# Designing a minibinder for lumazine-binding protein

The target, lumazine-binding protein: MTDITVVGDAPEIDEIKRVVQLYVDGFQGGQEKLEEAFHKDAWIFAVDADGKLATDLISDRFERWAASHRKVKSRFIAVTQAGEIASVLLGFDNSDNLADSWVDVVTLVKVDGIWKITNKTAAHSTRAAWAKPNDPYSENRENISPRSQRLPGS

The starting binder: GKSIEELLEEIAELIRRFNEIVDVGNDKVTDDQLSEKAERIIALAEDVIKNYEVKDEEEKEILEEIKKINKDFQEQWAGIAALIERKAQ

The predicted pose of the binder on its target:
């Protein structure tokens, strides 16, 4: 896997990844992990299936996210740091559940020496939208030419 | 009659819309409405699993996918439903 590290000195990429990984792990009943990963004032912005913007205070979502026990696999697509701010493009996919895929851009700030997520911007995606060829989460057979697949009649 | 591929896509879309409601609190869907949506998804998936007659190996693989997403969704819903029940007490 190739990390994209941007601009000048980025000495804290591993800690930024660790904080974002707490968010990912929080879907497995980890409300304390979500509370460590997110700043208390963090917001979600998402475009729903009708093309409308939905927003919420993320701390109001922690219980539902943790209770969902969603079986997701994540991949860091891009990680950047510029001083005390950072951004992460993060793909979520479940090779056993095509209905539960999305892409996040999360932004982080370092406050009082501690990295916290302050924004999650999410969009629905198909697996192919962010997967590399030969990525273990991409299910390459489903992305191969449909000549070996049966299509619905028309 | 819908193909099994179309049924998978329908179930997947319903799950995706359910997850949008869970993920962002700006949706004003009540707990009863959320329960109704979950139960509809499960009922559709289980009807396909029970009643669809598989014709070839490709359809068998798609049916196995429907079984997997239904199982995962039911586990997700069980967790959320338990939370809803605890908060109503």
């Amino acid at each position: 896997m190739t990390d994209i590290t941007v601009v000048g000195d980025a000495p804290e990429i591993d800690e930024i990844k660790r904080v974002v990984q707490l968010y990912v792990d929080g879907f497995q009943g980890g409300q304390e992990k979500l509370e460590e990963a997110f700043h208390k004032d963090a917001w979600i912005f998402a475009v729903d299936a009708d093309g409308k913007l939905a927003t919420d205070l993320i701390s109001d979502r922690f219980e539902r996210w943790a209770a969902s026990h969603r079986k997701v696999k994540s991949r860091f697509i891009a990680v950047t740091q510029a001083g005390e701010i950072a951004s992460v493009l993060l793909g979520f996919d479940n090779s056993d559940n095509l209905a539960d895929s999305w892409v996040d851009v999360v932004t982080l700030v370092k406050v009082d020496g501690i990295w916290k997520i302050t924004n999650k911007t999410a969009a629905h995606s198909t697996r192919a939208a962010w997967a590399k060829p030969n990525d273990p989460y991409s299910e390459n057979r489903e992305n191969i030419s449909p000549r070996s697949q049966r299509l619905p009649g028309s | 009659g819908k193909s099994i591929e179309e049924l998978l896509e329908e179930i997947a879309e319903l799950i995706r819309r359910f997850n949008e409601i869970v993920d962002v609190g700006n949706d004003k869907v009540t707990d009863d409405q959320l329960s109704e949506k979950a139960e509809r998804i499960i009922a559709l998936a289980e009807d396909v699993i029970k009643n669809y007659e598989v014709k070839d190996e490709e359809e068998k693989e798609i049916l196995e996918e429907i079984k997997k997403i239904n199982k995962d969704f039911q586990e997700q819903w069980a967790g959320i439903a338990a939370l809803i029940e605890r908060k109503a007490q």

All structures and binding changes here are computational predictions, not experimental observations.

## Trial 1

Problem: Binder E20, in helix 1, rests on target D48 and A49 and hydrogen-bonds to the A49 backbone. Binder I80, in helix 3, touches target S68. Are E20G and I80Q predicted to improve binding?

Solution: No, they are roughly neutral, so the starting design stays. G20 makes no lasting contact, while Q80 hydrogen-bonds to target R64. Gains and losses may cancel.

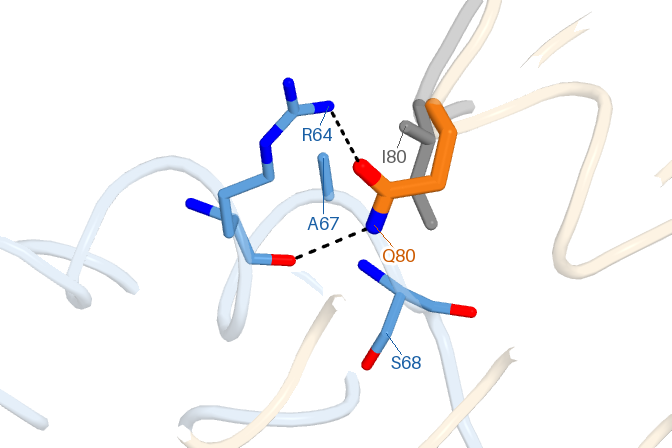
I80Q beside target R64, A67 and S68, with the old side chain gray, the new one orange and target residues blue. Throughout, dashed lines are the polar contacts of just the one model drawn; the description keeps to bonds found in a majority of the models.

## Trial 2

Problem: Binder E20 lies against target D48 and A49, and binder I69, in helix 3, against target N97. If we introduce E20F and I69M, should we expect improvement?

Solution: Yes, improvement is expected, and both changes carry forward. The binder shifts, with F20 covering target A46, V47, D48 and A54. M69 still touches target N97 and adds a backbone hydrogen bond to D96. The ring probably suits its largely nonpolar patch, though either change could be responsible.

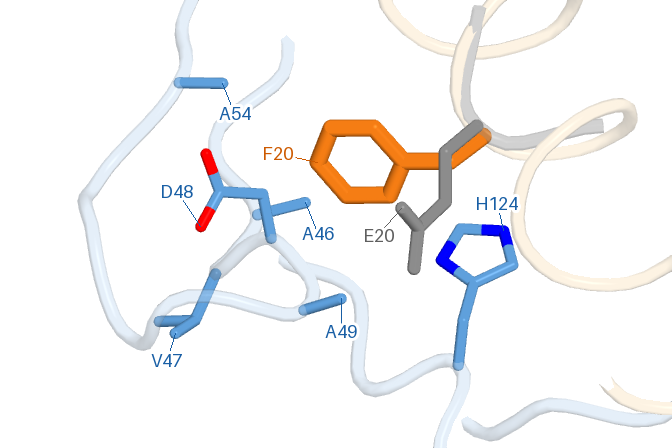
E20F among target A46, V47, D48, A49, A54 and H124.

## Trial 3

Problem: Binder A12, in helix 1, grazes target A99. Binder L83, in helix 3, meets target E63, R64 and A67. With A12L and L83F, is the best design so far predicted to lose grip?

Solution: Yes, its modelled grip loosens sharply, and both are discarded. The larger side chains contact the same neighbours, but hydrogen bonds to target N94, D96 and H124 disappear. Extra bulk may nudge the binder out of position.

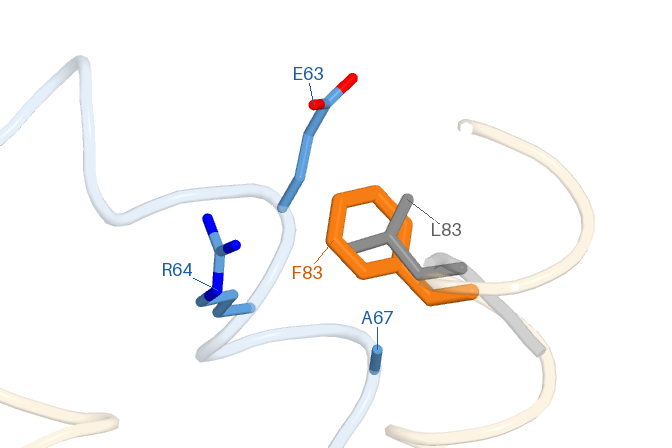
L83F beside target E63, R64 and A67.

## Trial 4

Problem: Binder V24, in helix 1, sits on target I44, A46 and A54. Binder G79, in helix 3, brushes target A67. In what direction, if any, do V24M and G79A move predicted binding?

Solution: Downward, so neither is kept. M24 trades target A46 for T55, A79 adds little contact, and hydrogen bonds to target R61 and H124 are lost. Compact valine may fit better than long methionine.

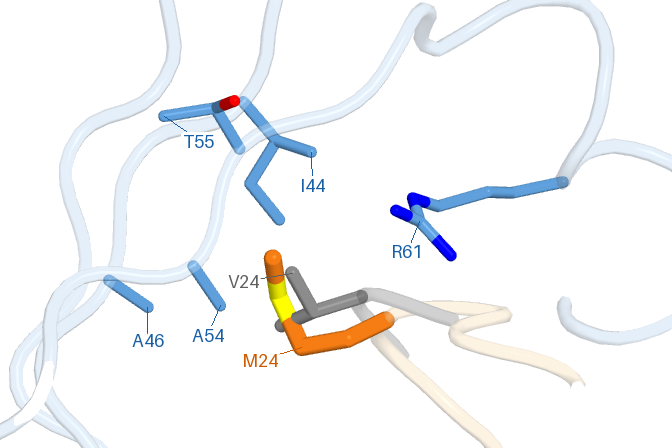
V24M near target I44, A46, A54, T55 and R61.

## Trial 5

Problem: In helix 1, binder R16 touches target A99, while binder D23 forms a salt bridge with target R70 and hydrogen bonds with W65 and H124. Do R16K and D23L improve computed binding?

Solution: No, they make it worse and are dropped. K16 contacts target A99 and H124. L23 keeps the backbone bond to target W65 and leans on R70 and W102, but this packing probably cannot replace aspartate's charge pairing.

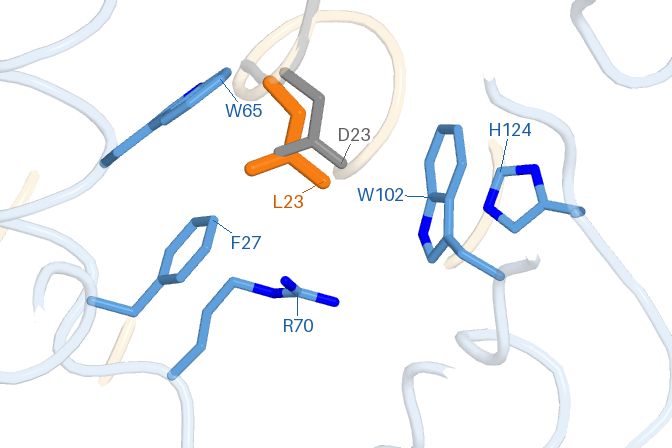
D23L among target F27, W65, R70, W102 and H124.

## Trial 6

Problem: Binder R17, in helix 1, only just reaches target A49, and binder L34, in helix 2, skims target R64. Should we expect R17K and L34F to help?

Solution: No, expect a decline, and neither carries forward. F34 settles against target R64, but K17 has no stable partner, and hydrogen bonds to target D96 and N97 vanish. These losses may outweigh the added packing.

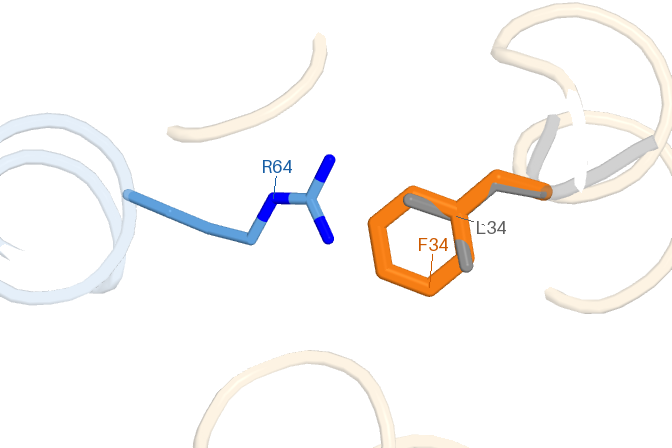
L34F beside target R64.

## Trial 7

Problem: Binder E13, in helix 1, grazes target A49. Binder D72, in helix 3, hydrogen-bonds to target N94 and N97, close to the like charges of D96 and D100. Would E13M and D72Q loosen the modelled grip?

Solution: Yes, it loosens, so both are set aside. M13 merely brushes target D135. Q72 bonds to target N94 and D96 but leaves N97. Short aspartate may offer a bonding geometry that is worth the repulsion.

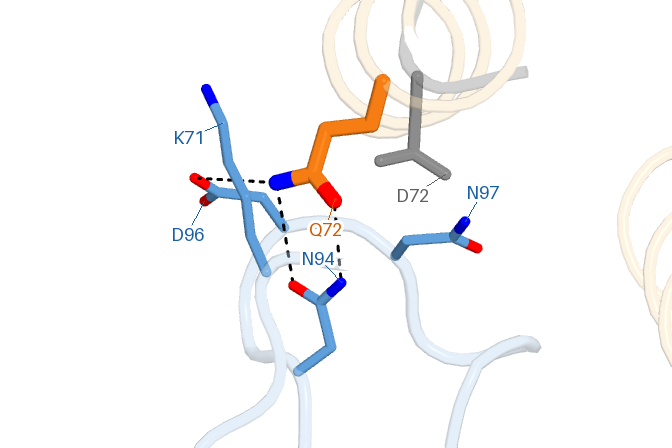
D72Q near target K71, N94, D96 and N97.

## Trial 8

Problem: Binder M69 contacts target D96 and N97, and binder I80 rests on target S68. Which way, if either, do M69Y and I80S move predicted binding?

Solution: Downward, and the best design so far stands. Y69 touches target N97 but loses the D96 backbone bond, while S80 trades packing for a backbone bond to target A67. Binder D72 also loses target N97, suggesting that tyrosine disturbs the fit against this loop.

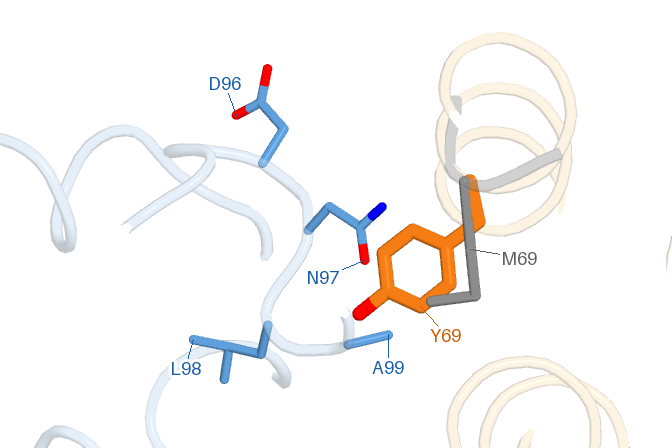
M69Y beside target D96, N97, L98 and A99.

## Trial 9

Problem: Binder L14, in helix 1, has no regular target partner, while binder Q76, in helix 3, lies against target R70. Are L14E and Q76M predicted to improve binding?

Solution: Yes, and both join the best design so far. M76 spans target S68 and R70, and binder R17 gains a salt bridge to target D50. Flexible, nonpolar methionine plausibly suits the carbon stretch of R70. E14 stays out of steady contact, though it could help indirectly.

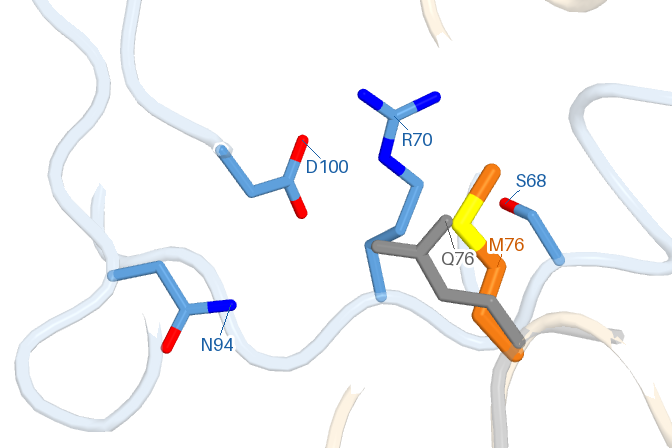
Q76M near target S68, R70, N94 and D100.

## Trial 10

Problem: Binder R17 touches target A49 and pairs with D50, while binder M76 covers target S68 and R70. If we introduce R17K and M76N, should we expect a better binder?

Solution: No, expect a steep decline, so both are rejected. K17 loses both partners. N76 still touches target R70 and hydrogen-bonds to the S68 and H69 backbone, apparently a poor exchange for the salt bridge and methionine's packing.

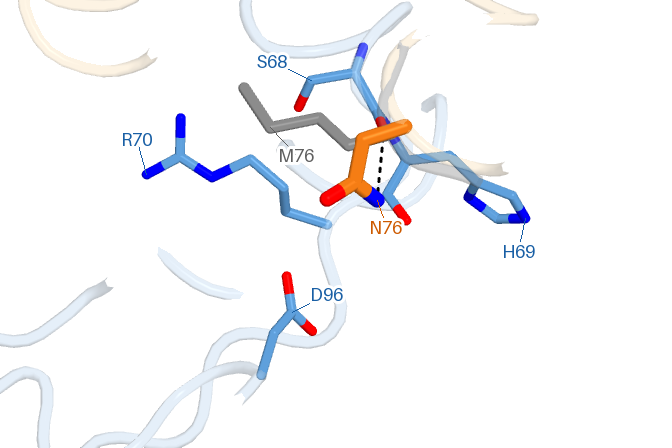
M76N beside target S68, H69, R70 and D96.

## Trial 11

Problem: Binder V24 sits on target I44 and A54, and binder E75, in helix 3, forms a salt bridge with target K71. Is a variant with V24Y and E75Q expected to lose grip?

Solution: Yes, its predicted grip weakens, and it is not kept. Y24 reaches target I44, A46, K120 and A122, while neutral Q75 hardly meets target K71. The missing charge pair, the ring's bulk or both may be responsible.

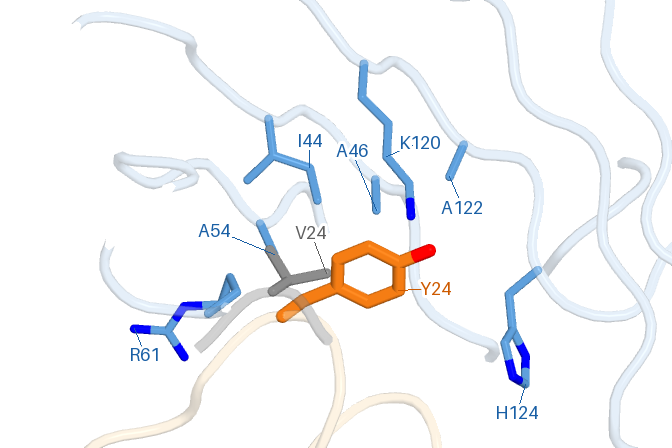
V24Y among target I44, A46, A54, K120 and A122.

## Trial 12

Problem: Binder D72 hydrogen-bonds to target N94 and N97, and binder M76 lies along target S68 and R70. Where do D72L and M76N take computed binding?

Solution: Far downward, so neither stays. L72 only rests on target D96, N76 only on target R70, and the salt bridge to target K71 breaks. Exchanging polar and nonpolar character probably mismatches both sites.

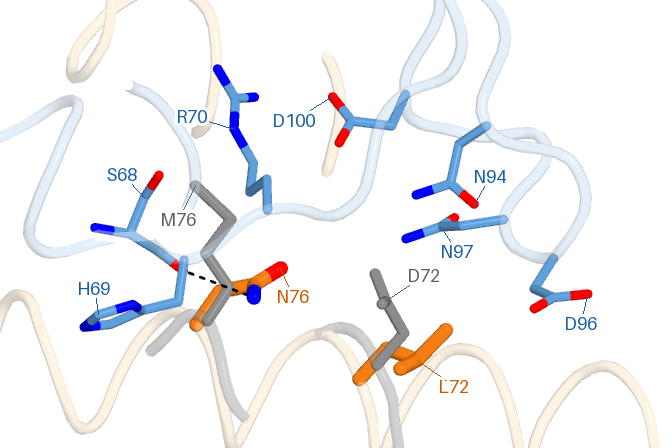
D72L and M76N near target S68, R70, N94, D96 and N97.

## Trial 13

Problem: In helix 3, binder E65 skims target L98 and R147, and binder L83 contacts target E63, R64 and A67. Do E65W and L83K improve predicted binding?

Solution: No, they worsen it and are discarded. W65 lies against target L98 and Y137, while K83 gains a salt bridge to target E63 but leaves R64. These contacts do not readily explain the decline.

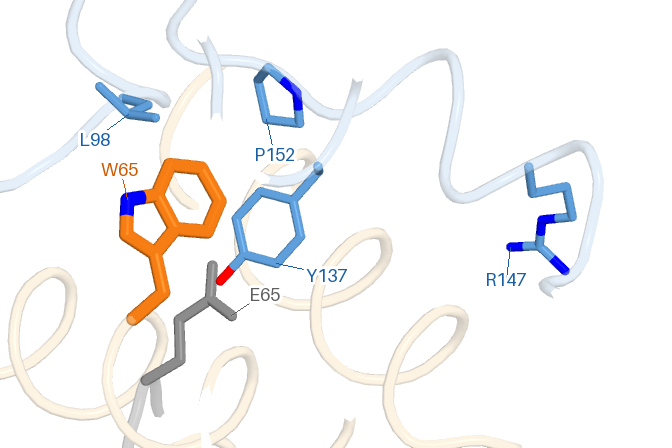
E65W beside target L98, Y137, R147 and P152.

## Trial 14

Problem: In helix 1, binder I21 brushes target R61 and R64, while binder D23 bonds to target W65, R70 and H124. Should we expect a gain from I21S and D23S?

Solution: No, expect a large loss, and both are dropped. S21 grazes target R64. S23 keeps the backbone bond to target W65, loses H124 and offers R70 only a hydrogen bond. As with leucine, the missing negative charge is a likely cause, though losing I21 may also destabilize the binder.

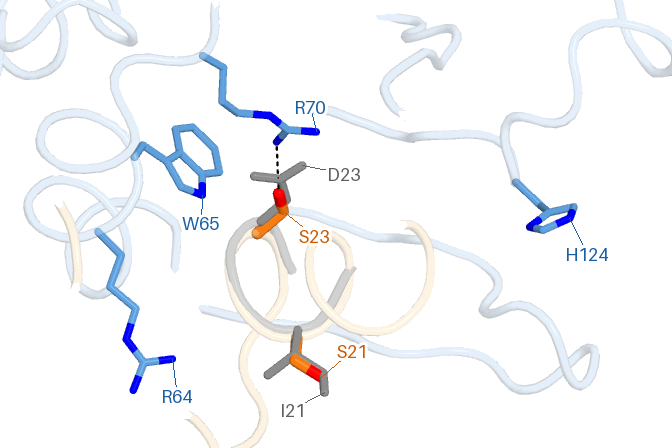
D23S and I21S near target R64, W65, R70 and H124.

## Trial 15

Problem: Binder A12 lightly touches target A99, and binder R17 engages target A49 and D50. With A12L and R17K, would the binder lose predicted grip?

Solution: Yes, a great deal, so neither is adopted. L12 presses on target A99, K17 loses its partners, and hydrogen bonds to target N94 and D96 disappear. Both A12L variants lose these bonds, which suggests crowding at position 12.

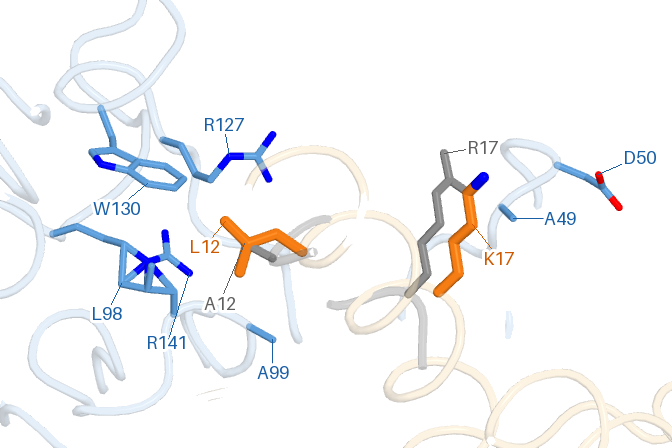
A12L and R17K near target A49, D50, L98 and A99.

## What this target wants

The best design overall carries L14E, E20F, I69M and Q76M: GKSIEELLEEIAEEIRRFNFIVDVGNDKVTDDQLSEKAERIIALAEDVIKNYEVKDEEEKEILEEIKKMNKDFQEMWAGIAALIERKAQ

It is predicted to bind far better than the starting design, and its interface is modelled with confidence.

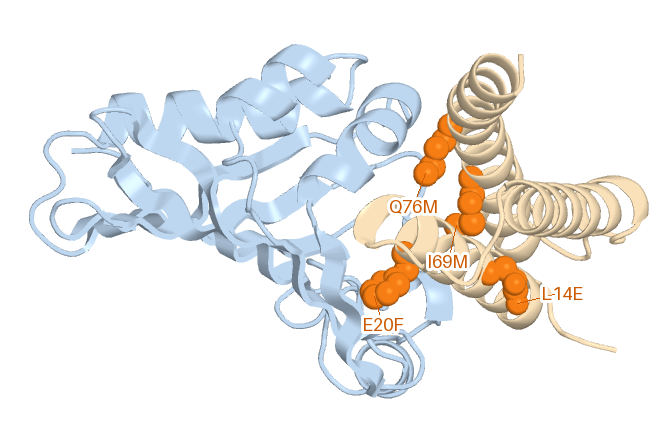
The whole final complex, with the target pale blue, the binder pale orange and the changed side chains as orange spheres.

Because the changes come in pairs, preferences at single positions are inferences. On binder helix 1, the predictions favor an aromatic ring at 20 over target A46, V47 and A54, and a compact nonpolar residue at 24 against target I44. They also favor aspartate at 23 for target R70 and H124, and arginine at 17 for target D50.

On binder helix 3, they favor methionine at 69 beside target N97 and at 76 along target S68 and R70. Aspartate at 72 serves target N94 and N97, glutamate at 75 pairs with target K71, and leucine at 83 fits against target E63, R64 and A67.

The predictions argue against extra bulk at binder positions 12, 24 and 83, lysine at 17, a short polar residue at 76, and removing the negative charges at 23, 72 and 75. They favor added packing that preserves the surrounding hydrogen bonds and charge pairs.